# Replacing interface residues in a nanobody against an Enterobacterales lipoprotein

The target was a lipoprotein from Enterobacterales, possibly a single domain of it: MKTLNFLSRAAVIGSAFGLLCGCDNRPDRTLSPREEAKWVTVTFRVPEGITLKPAELLYRSEQCKSVRYNSSNEPHNIPGYNDVEQPFSSQDGSDSRRLRVAVDGGGSCHWQLNSLMVSFRIAGDNPLVKGKEVIDTSYIFDFGDYGLSDGYGTGRAKAFGGEQLALKTDFFPMVVHHIDNKLDLSLFGGDTGREQWRRRYKIVNAKRIDIEPQIHLTKVVELVPPAIRPGNLTATYPDGSSEEIPYIYPDYNKLLSMK

The starting binder was a 122-residue nanobody: EVQLVESGGGLVQPGGSLTLSCAASGFDVRFYTMAWYRQAPGKKRELVAGIVFYSDIRYMDSVKGRFTISRDNAKNSVYLQMNSLRAEDTAVYYCARSLSVDPSDESYYDSWGQGTLVTVSS

The predicted pose of the binder on its target:
């Protein structure tokens, strides 16, 4: 009787192990930089009325690949994909925030930094926010080439070969009216076709990135759809002047003249 | 980075239906003009449908009433529902992002997907 019960327990245990073995395909996304890893330091000076989000990091891995399908529905492997959030550290009562980002992320998948995105928005207690969907504004720093939007049309990430990148981009609140009467609010910093490099960089050698955005909260630009569609947007500037535009963005240089 | 990944293509009989999906990353689809283009063998790439920046929708004449473009902001995705498919709808379908309010102006598209094949045949 006792030996039969023991064998029955062993068989059940063996079956349970068999059922658990085949189910977890997720790669180890843990970063573990080695002592010799390259790092970049990012500082962000938080203006009054602005919320800074945790940085978003995109890592890639040659060891831990992902499957993609081409236009003929055929599978192929690409380098692995690992999105990581990393909060900034605050300093004793200052408006400065600091982040150290490993370029060589390490871990079992040997993660390599491909892109770093620093996002911020108008704080929710600003009266401008009422009745609007608030949009993040971002700086993007590319360290690798894989997965970049360098296909059609952009190719506009500005290459930066120096060791310290310092950014003081001017931003203006932008309100977009939609035909369904919804309103969006963002901070516009020149993300037109020709101006995208003001917020997107290809990093070659930088060890420091220092960001101090210049936020002009009282200088609102408004985009209104045409009454007869299709047609151009009407952009209304802080001085009350307006123009019709064929693009999704207003004239940044005109806004700069009004700061 | 900006990426556009199409899926949902396949072989279908005339009169059938397919749903194409475009998963976007590195930007918010809500704040751009988004479009589906198609290219049949030996032909120029042509606009199929677009969601304009201010949320208006455009279709090419031959697909009006049969195709529906939509977006899902929570999934950061754009869709093309294709009904009553015809042999002339056979093409590679591309998702694209534009900086223009005119989705038919191909010169303002700054990002394209790799495409997904739709074949309509008996």

All structures and outcomes here were computed from predictions of the interface, not measured. Residues are numbered sequentially along each chain, not by an antibody scheme.

All three binding loops met the target. In CDR1, R30 formed salt bridges with target E133 and D184. In CDR2, F53 and Y54 lay on a hydrophobic patch around target L233, while D56 paired with target R229. In CDR3, L99 and V101 made backbone hydrogen bonds with target I248 and P246, respectively. Each mutant was built on the best design so far, called the template.

## S100Y

Binder S100, in CDR3, hydrogen-bonded to the backbone of target P246. The S100Y mutant was predicted to bind more tightly than the starting design and became the template.

The pose shifted, and Y100 rested against target P246 and Y247, while binder Y108 let go of Y247. An aromatic ring probably covered these residues better than a small serine could.

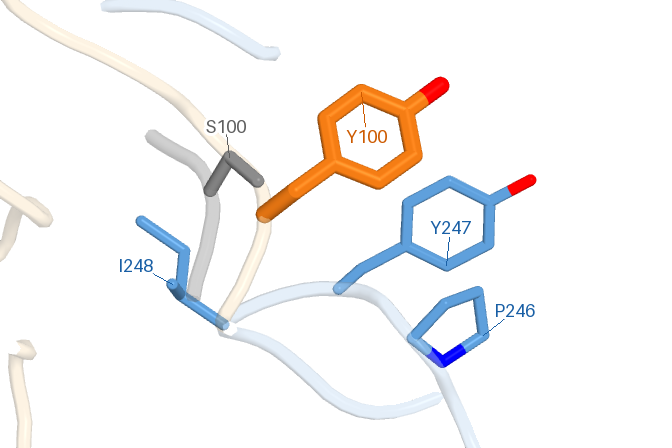
S100Y beside target P246, Y247 and I248, with the old side chain gray, the new one orange and target residues blue. The close-ups each come from a single predicted structure, whose polar contacts are dashed; some don't hold up in repeat predictions, and the text doesn't count them.

## Y54N+S55T+D56M

In CDR2, Y54 lay against target I179, P225, P226 and L233, S55 hydrogen-bonded to target H178, and D56 paired with target R229. In the prediction, the replacements appeared to impair binding severely, and they were dropped.

No reliable pose emerged. Losing both an aromatic ring and a salt bridge could explain this, but no single replacement could be blamed.

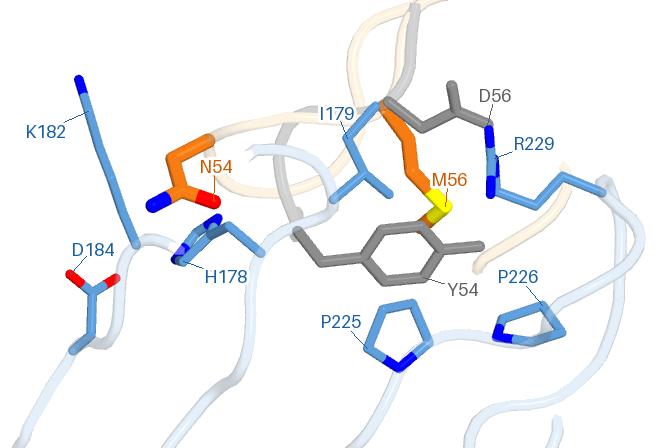
Y54N and D56M, laid onto the template's pose, near target H178, I179, P225, P226 and R229.

## G26S+F31I

In CDR1, G26 grazed target S149 and R200, and F31 leaned on target I135. Relative to the template, the pair made the modelled interaction stronger, and both were carried forward.

The binder repositioned, with I31 still on target I135 and S26 only brushing target I140 and R200. These contacts did not explain the gain.

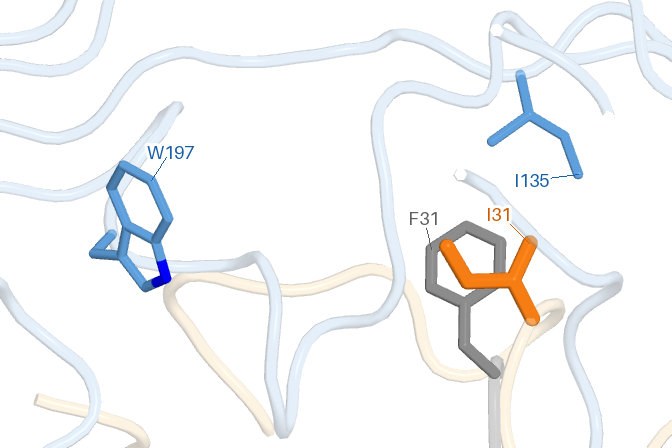
F31I with target I135 and W197.

## Y32G+P103Y+S104D

Y32, in CDR1, touched target T192 and I248, whereas P103 and S104, in CDR3, had no consistent partners. The prediction was that these replacements would improve binding, so the mutant became the template.

G32 scarcely reached the target, and Y103 and D104 made no lasting contact. In the shifted pose, binder I31 gained contact with target Y249, binder R97 with target Y152, and binder Y54 with the backbone of target G231. Binder F53 left target L223, and binder Y100 left target P246. Removing a bulky ring may have let the loops resettle, though the CDR3 replacements could also have contributed.

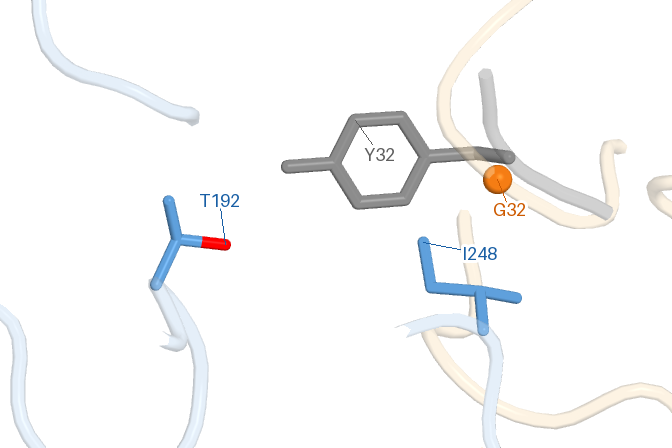
Y32G with target T192 and I248.

## S55E+R58K

In CDR2, S55 hydrogen-bonded to target H178, and R58 skimmed target R229 and P230. The predicted consequence for complex formation was a large loss, and the template stayed.

E55 still touched target H178 but lacked the hydrogen bond, and K58 had no stable partner. Glutamate may have been too long for serine's niche, although its effect was not isolated.

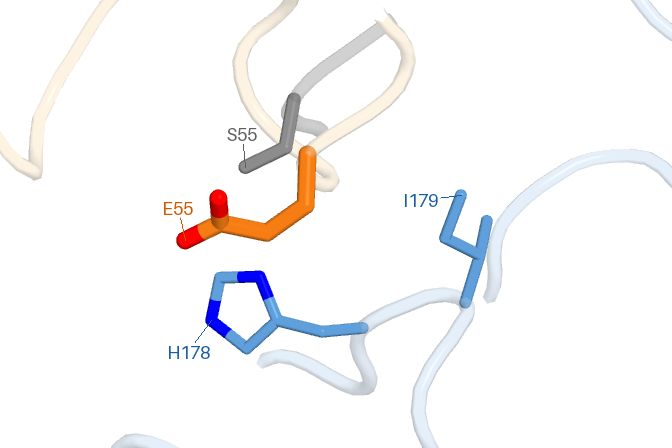
S55E with target H178 and I179.

## R30S

R30, in CDR1, formed a salt bridge with target E133 and lay along target I135. The R30S mutant was expected to bind far less tightly than the template and was discarded.

Serine held neither contact. The pose moved, binder D28 and I31 came off target I135, and binder Y54 lost its bond to target G231. Arginine probably helped position the whole loop.

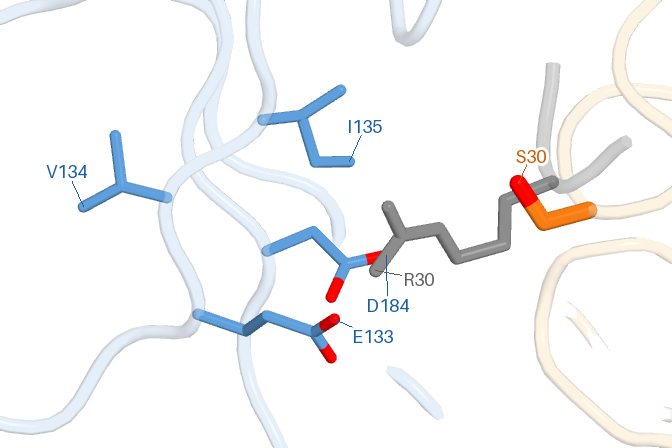
R30S with target E133, V134, I135 and D184.

## S26G

In this template, CDR1's S26 hydrogen-bonded to the backbone of target S149 and D150. Restoring glycine appeared to have essentially no effect on predicted binding, and the template kept serine.

Those bonds vanished, as did the packing of binder R97 against target Y152, while binder Y100 regained target P246. Hydrogen bonds often add little when water can make them too. The result hinted that F31I had mattered more in G26S+F31I.

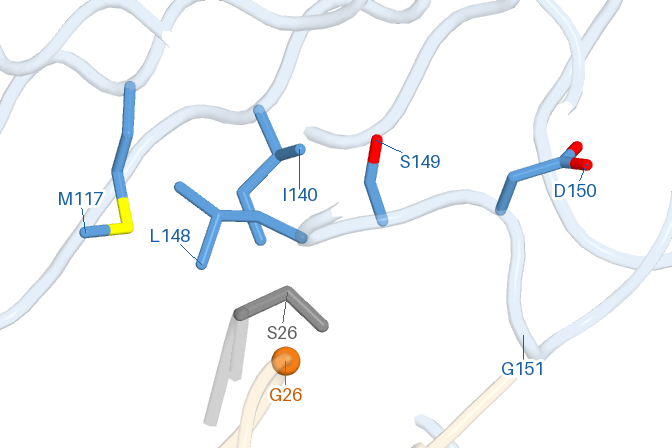
S26G with target I140, L148, S149 and D150.

## R58E

R58, in CDR2, made only glancing contact with target R229 and P230. Reversing its charge made the computed interaction neither appreciably stronger nor weaker, so the template remained.

The pose shifted, but E58 found no regular partner. This position probably lay too far out for its charge to matter.

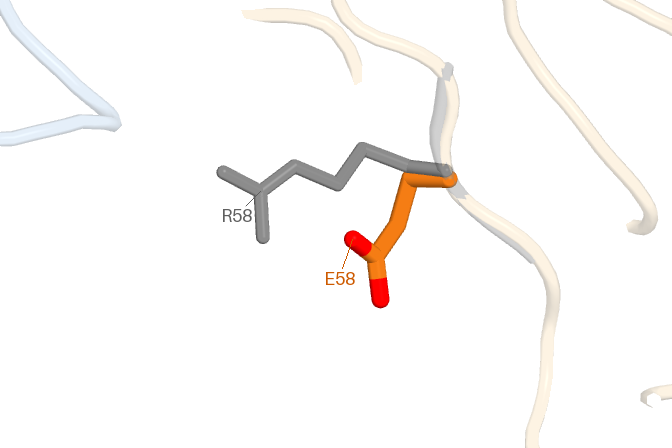
R58E, with the old binder laid onto the new pose and no target residue close enough to draw.

## I31Y+Y54F+Y100G

These replacements spanned all three loops. Binder I31 touched target I135 and Y249, binder Y54 hydrogen-bonded to target G231 from the hydrophobic patch, and binder Y100 rested on target Y247. Together, the replacements would probably compromise binding badly, according to the prediction, and none was kept.

Y31 gained hydrogen bonds to target S186 and Y249. F54 retained its packing but lost the bond to target G231, and G100 hardly touched anything. The missing hydroxyl at 54, the missing ring at 100 and the extra bulk at 31 were all plausible causes.

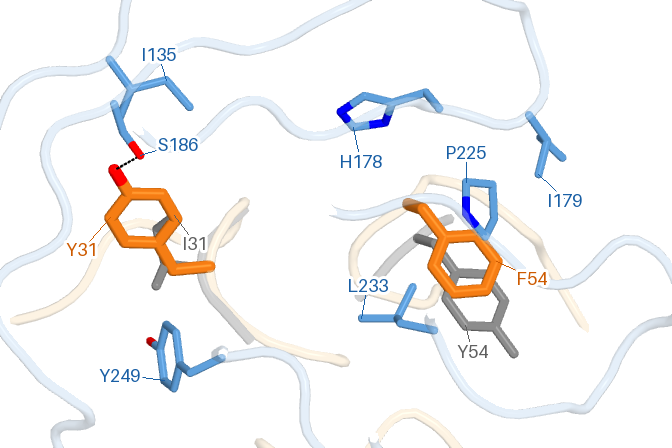
Y54F and I31Y with target I135, I179, S186, L233 and Y249.

## R30K+R58Q

Binder R30 engaged target E133 and I135, while binder R58 sat at the rim near target R229 and P230. The modelled result was a large loss in complex formation, leaving the template in place.

K30 formed salt bridges with target E133 and D184, yet binder D28 and I31 again left target I135. Q58 had no steady contact. Since position 58 had tolerated glutamate, lysine was the likelier cause, suggesting that positive charge alone could not stand in for arginine.

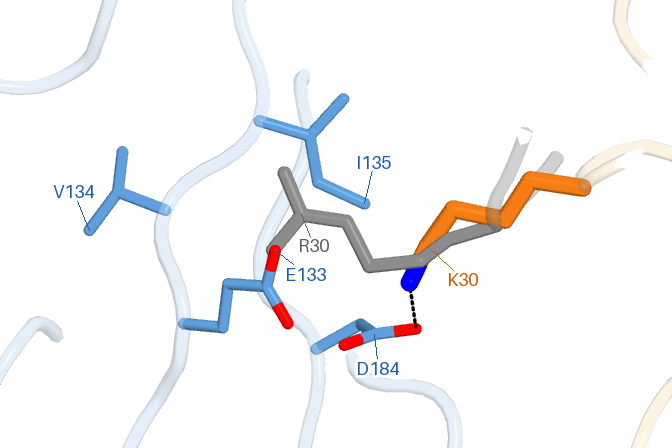
R30K with target E133, V134, I135 and D184.

## R30W

Binder R30 combined a charge pair at target E133 with packing against target I135. The tryptophan mutant was predicted to bind less tightly than the template and was set aside.

W30 lost the salt bridge but touched target I135 and S186, and binder D28 and I31 once more left target I135. In the shifted pose, binder F27 reached target M117 and I140. This added packing may explain why the loss was smaller than with serine.

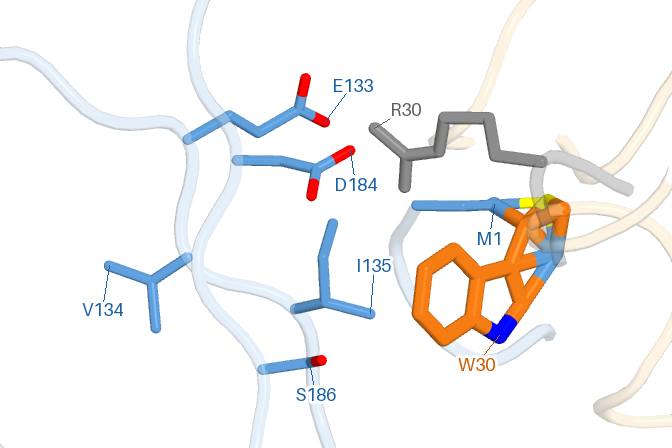
R30W with target E133, I135, D184 and S186.

## S26F+L99E

Binder S26 bonded to target S149 and D150, and CDR3's L99 nestled among target Y152, Y247, I248 and Y249. The pair appeared to leave predicted binding about the same and was not adopted.

The binder shifted, placing F26 against target S115 and I140. E99 kept the backbone bond to target I248 and added a hydrogen bond to target G193, but approached the like charge of target D191. Gains and costs may have cancelled.

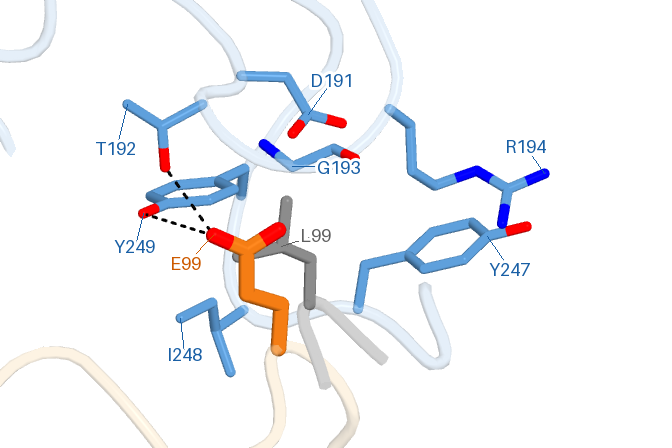
L99E with target D191, G193, Y247, I248 and Y249.

## F53W+D56V+L99M

Binder F53 sat against target V176, L233 and I248, binder D56 paired with target R229, and binder L99 lay along target Y247 to Y249. Relative to the template, the replacements made the predicted interaction far weaker, and they were rejected.

The mutant could not be placed with confidence. Crowding by tryptophan or loss of the salt bridge might have been responsible, but the effects could not be separated.

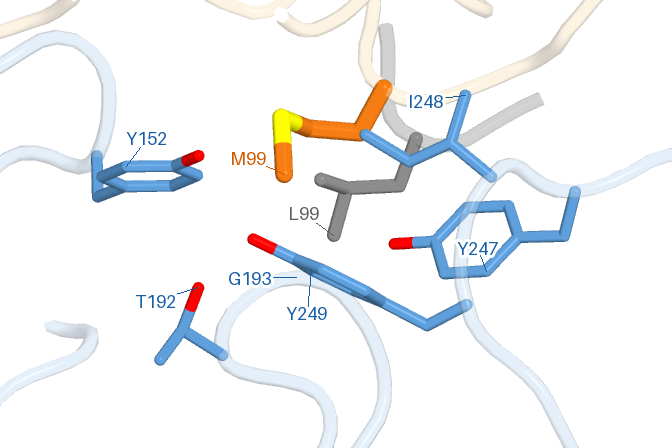
L99M with target Y152, Y247, I248 and Y249.

## S26G+Y54F+Y100G

Binder S26 and Y54 hydrogen-bonded to the target backbone, including at S149 and G231 respectively, and binder Y100 covered target Y247. With these replacements, binding was expected to be greatly compromised, so the template stood.

There was no dependable pose to inspect. Because S26G alone had been neutral, suspicion fell on Y54F and Y100G, which had now shared two large losses without being tested apart.

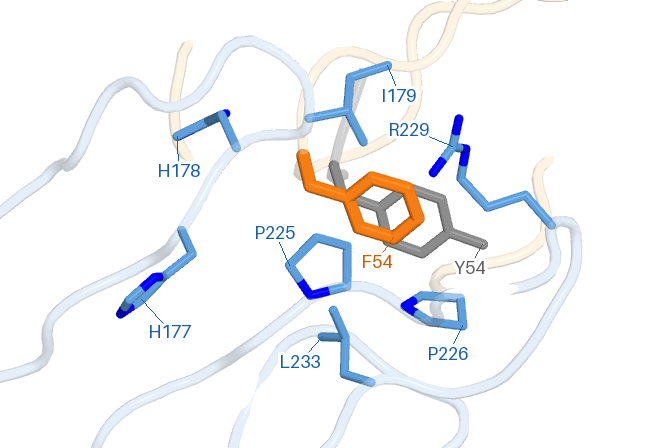
Y54F with target I179, P225, P226, R229 and L233.

## S100Y+G26S+F31I+Y32G+P103Y+S104D

The best design carried these six replacements and was predicted to bind far better than the start: EVQLVESGGGLVQPGGSLTLSCAASSFDVRIGTMAWYRQAPGKKRELVAGIVFYSDIRYMDSVKGRFTISRDNAKNSVYLQMNSLRAEDTAVYYCARSLYVDYDDESYYDSWGQGTLVTVSS

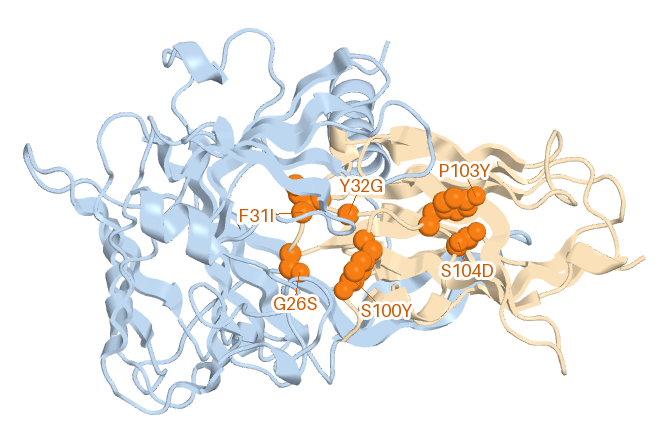
The final complex, with the target pale blue, the binder pale orange and side chains that differ from the start as orange spheres.

## What this target wanted

The predictions favored arginine at binder position 30, paired with target E133, with binder D28 and I31 seated on target I135. In CDR2, they favored aromatic F53 and Y54 on the hydrophobic patch, a small hydrogen-bonding residue at 55 beside target H178, and aspartate at 56 facing target R229, although these were only ever replaced in combinations. In CDR3, they favored tyrosine at 100 against target Y247, flanked by backbone hydrogen bonds from positions 99 and 101. Glycine at 32 was favored as part of a set with Y103 and D104.

Binder positions 26 and 58 looked tolerant. The predictions argued against replacing R30, probably even with lysine, against reworking positions 53 to 56, and against removing the Y54 hydroxyl together with the Y100 ring.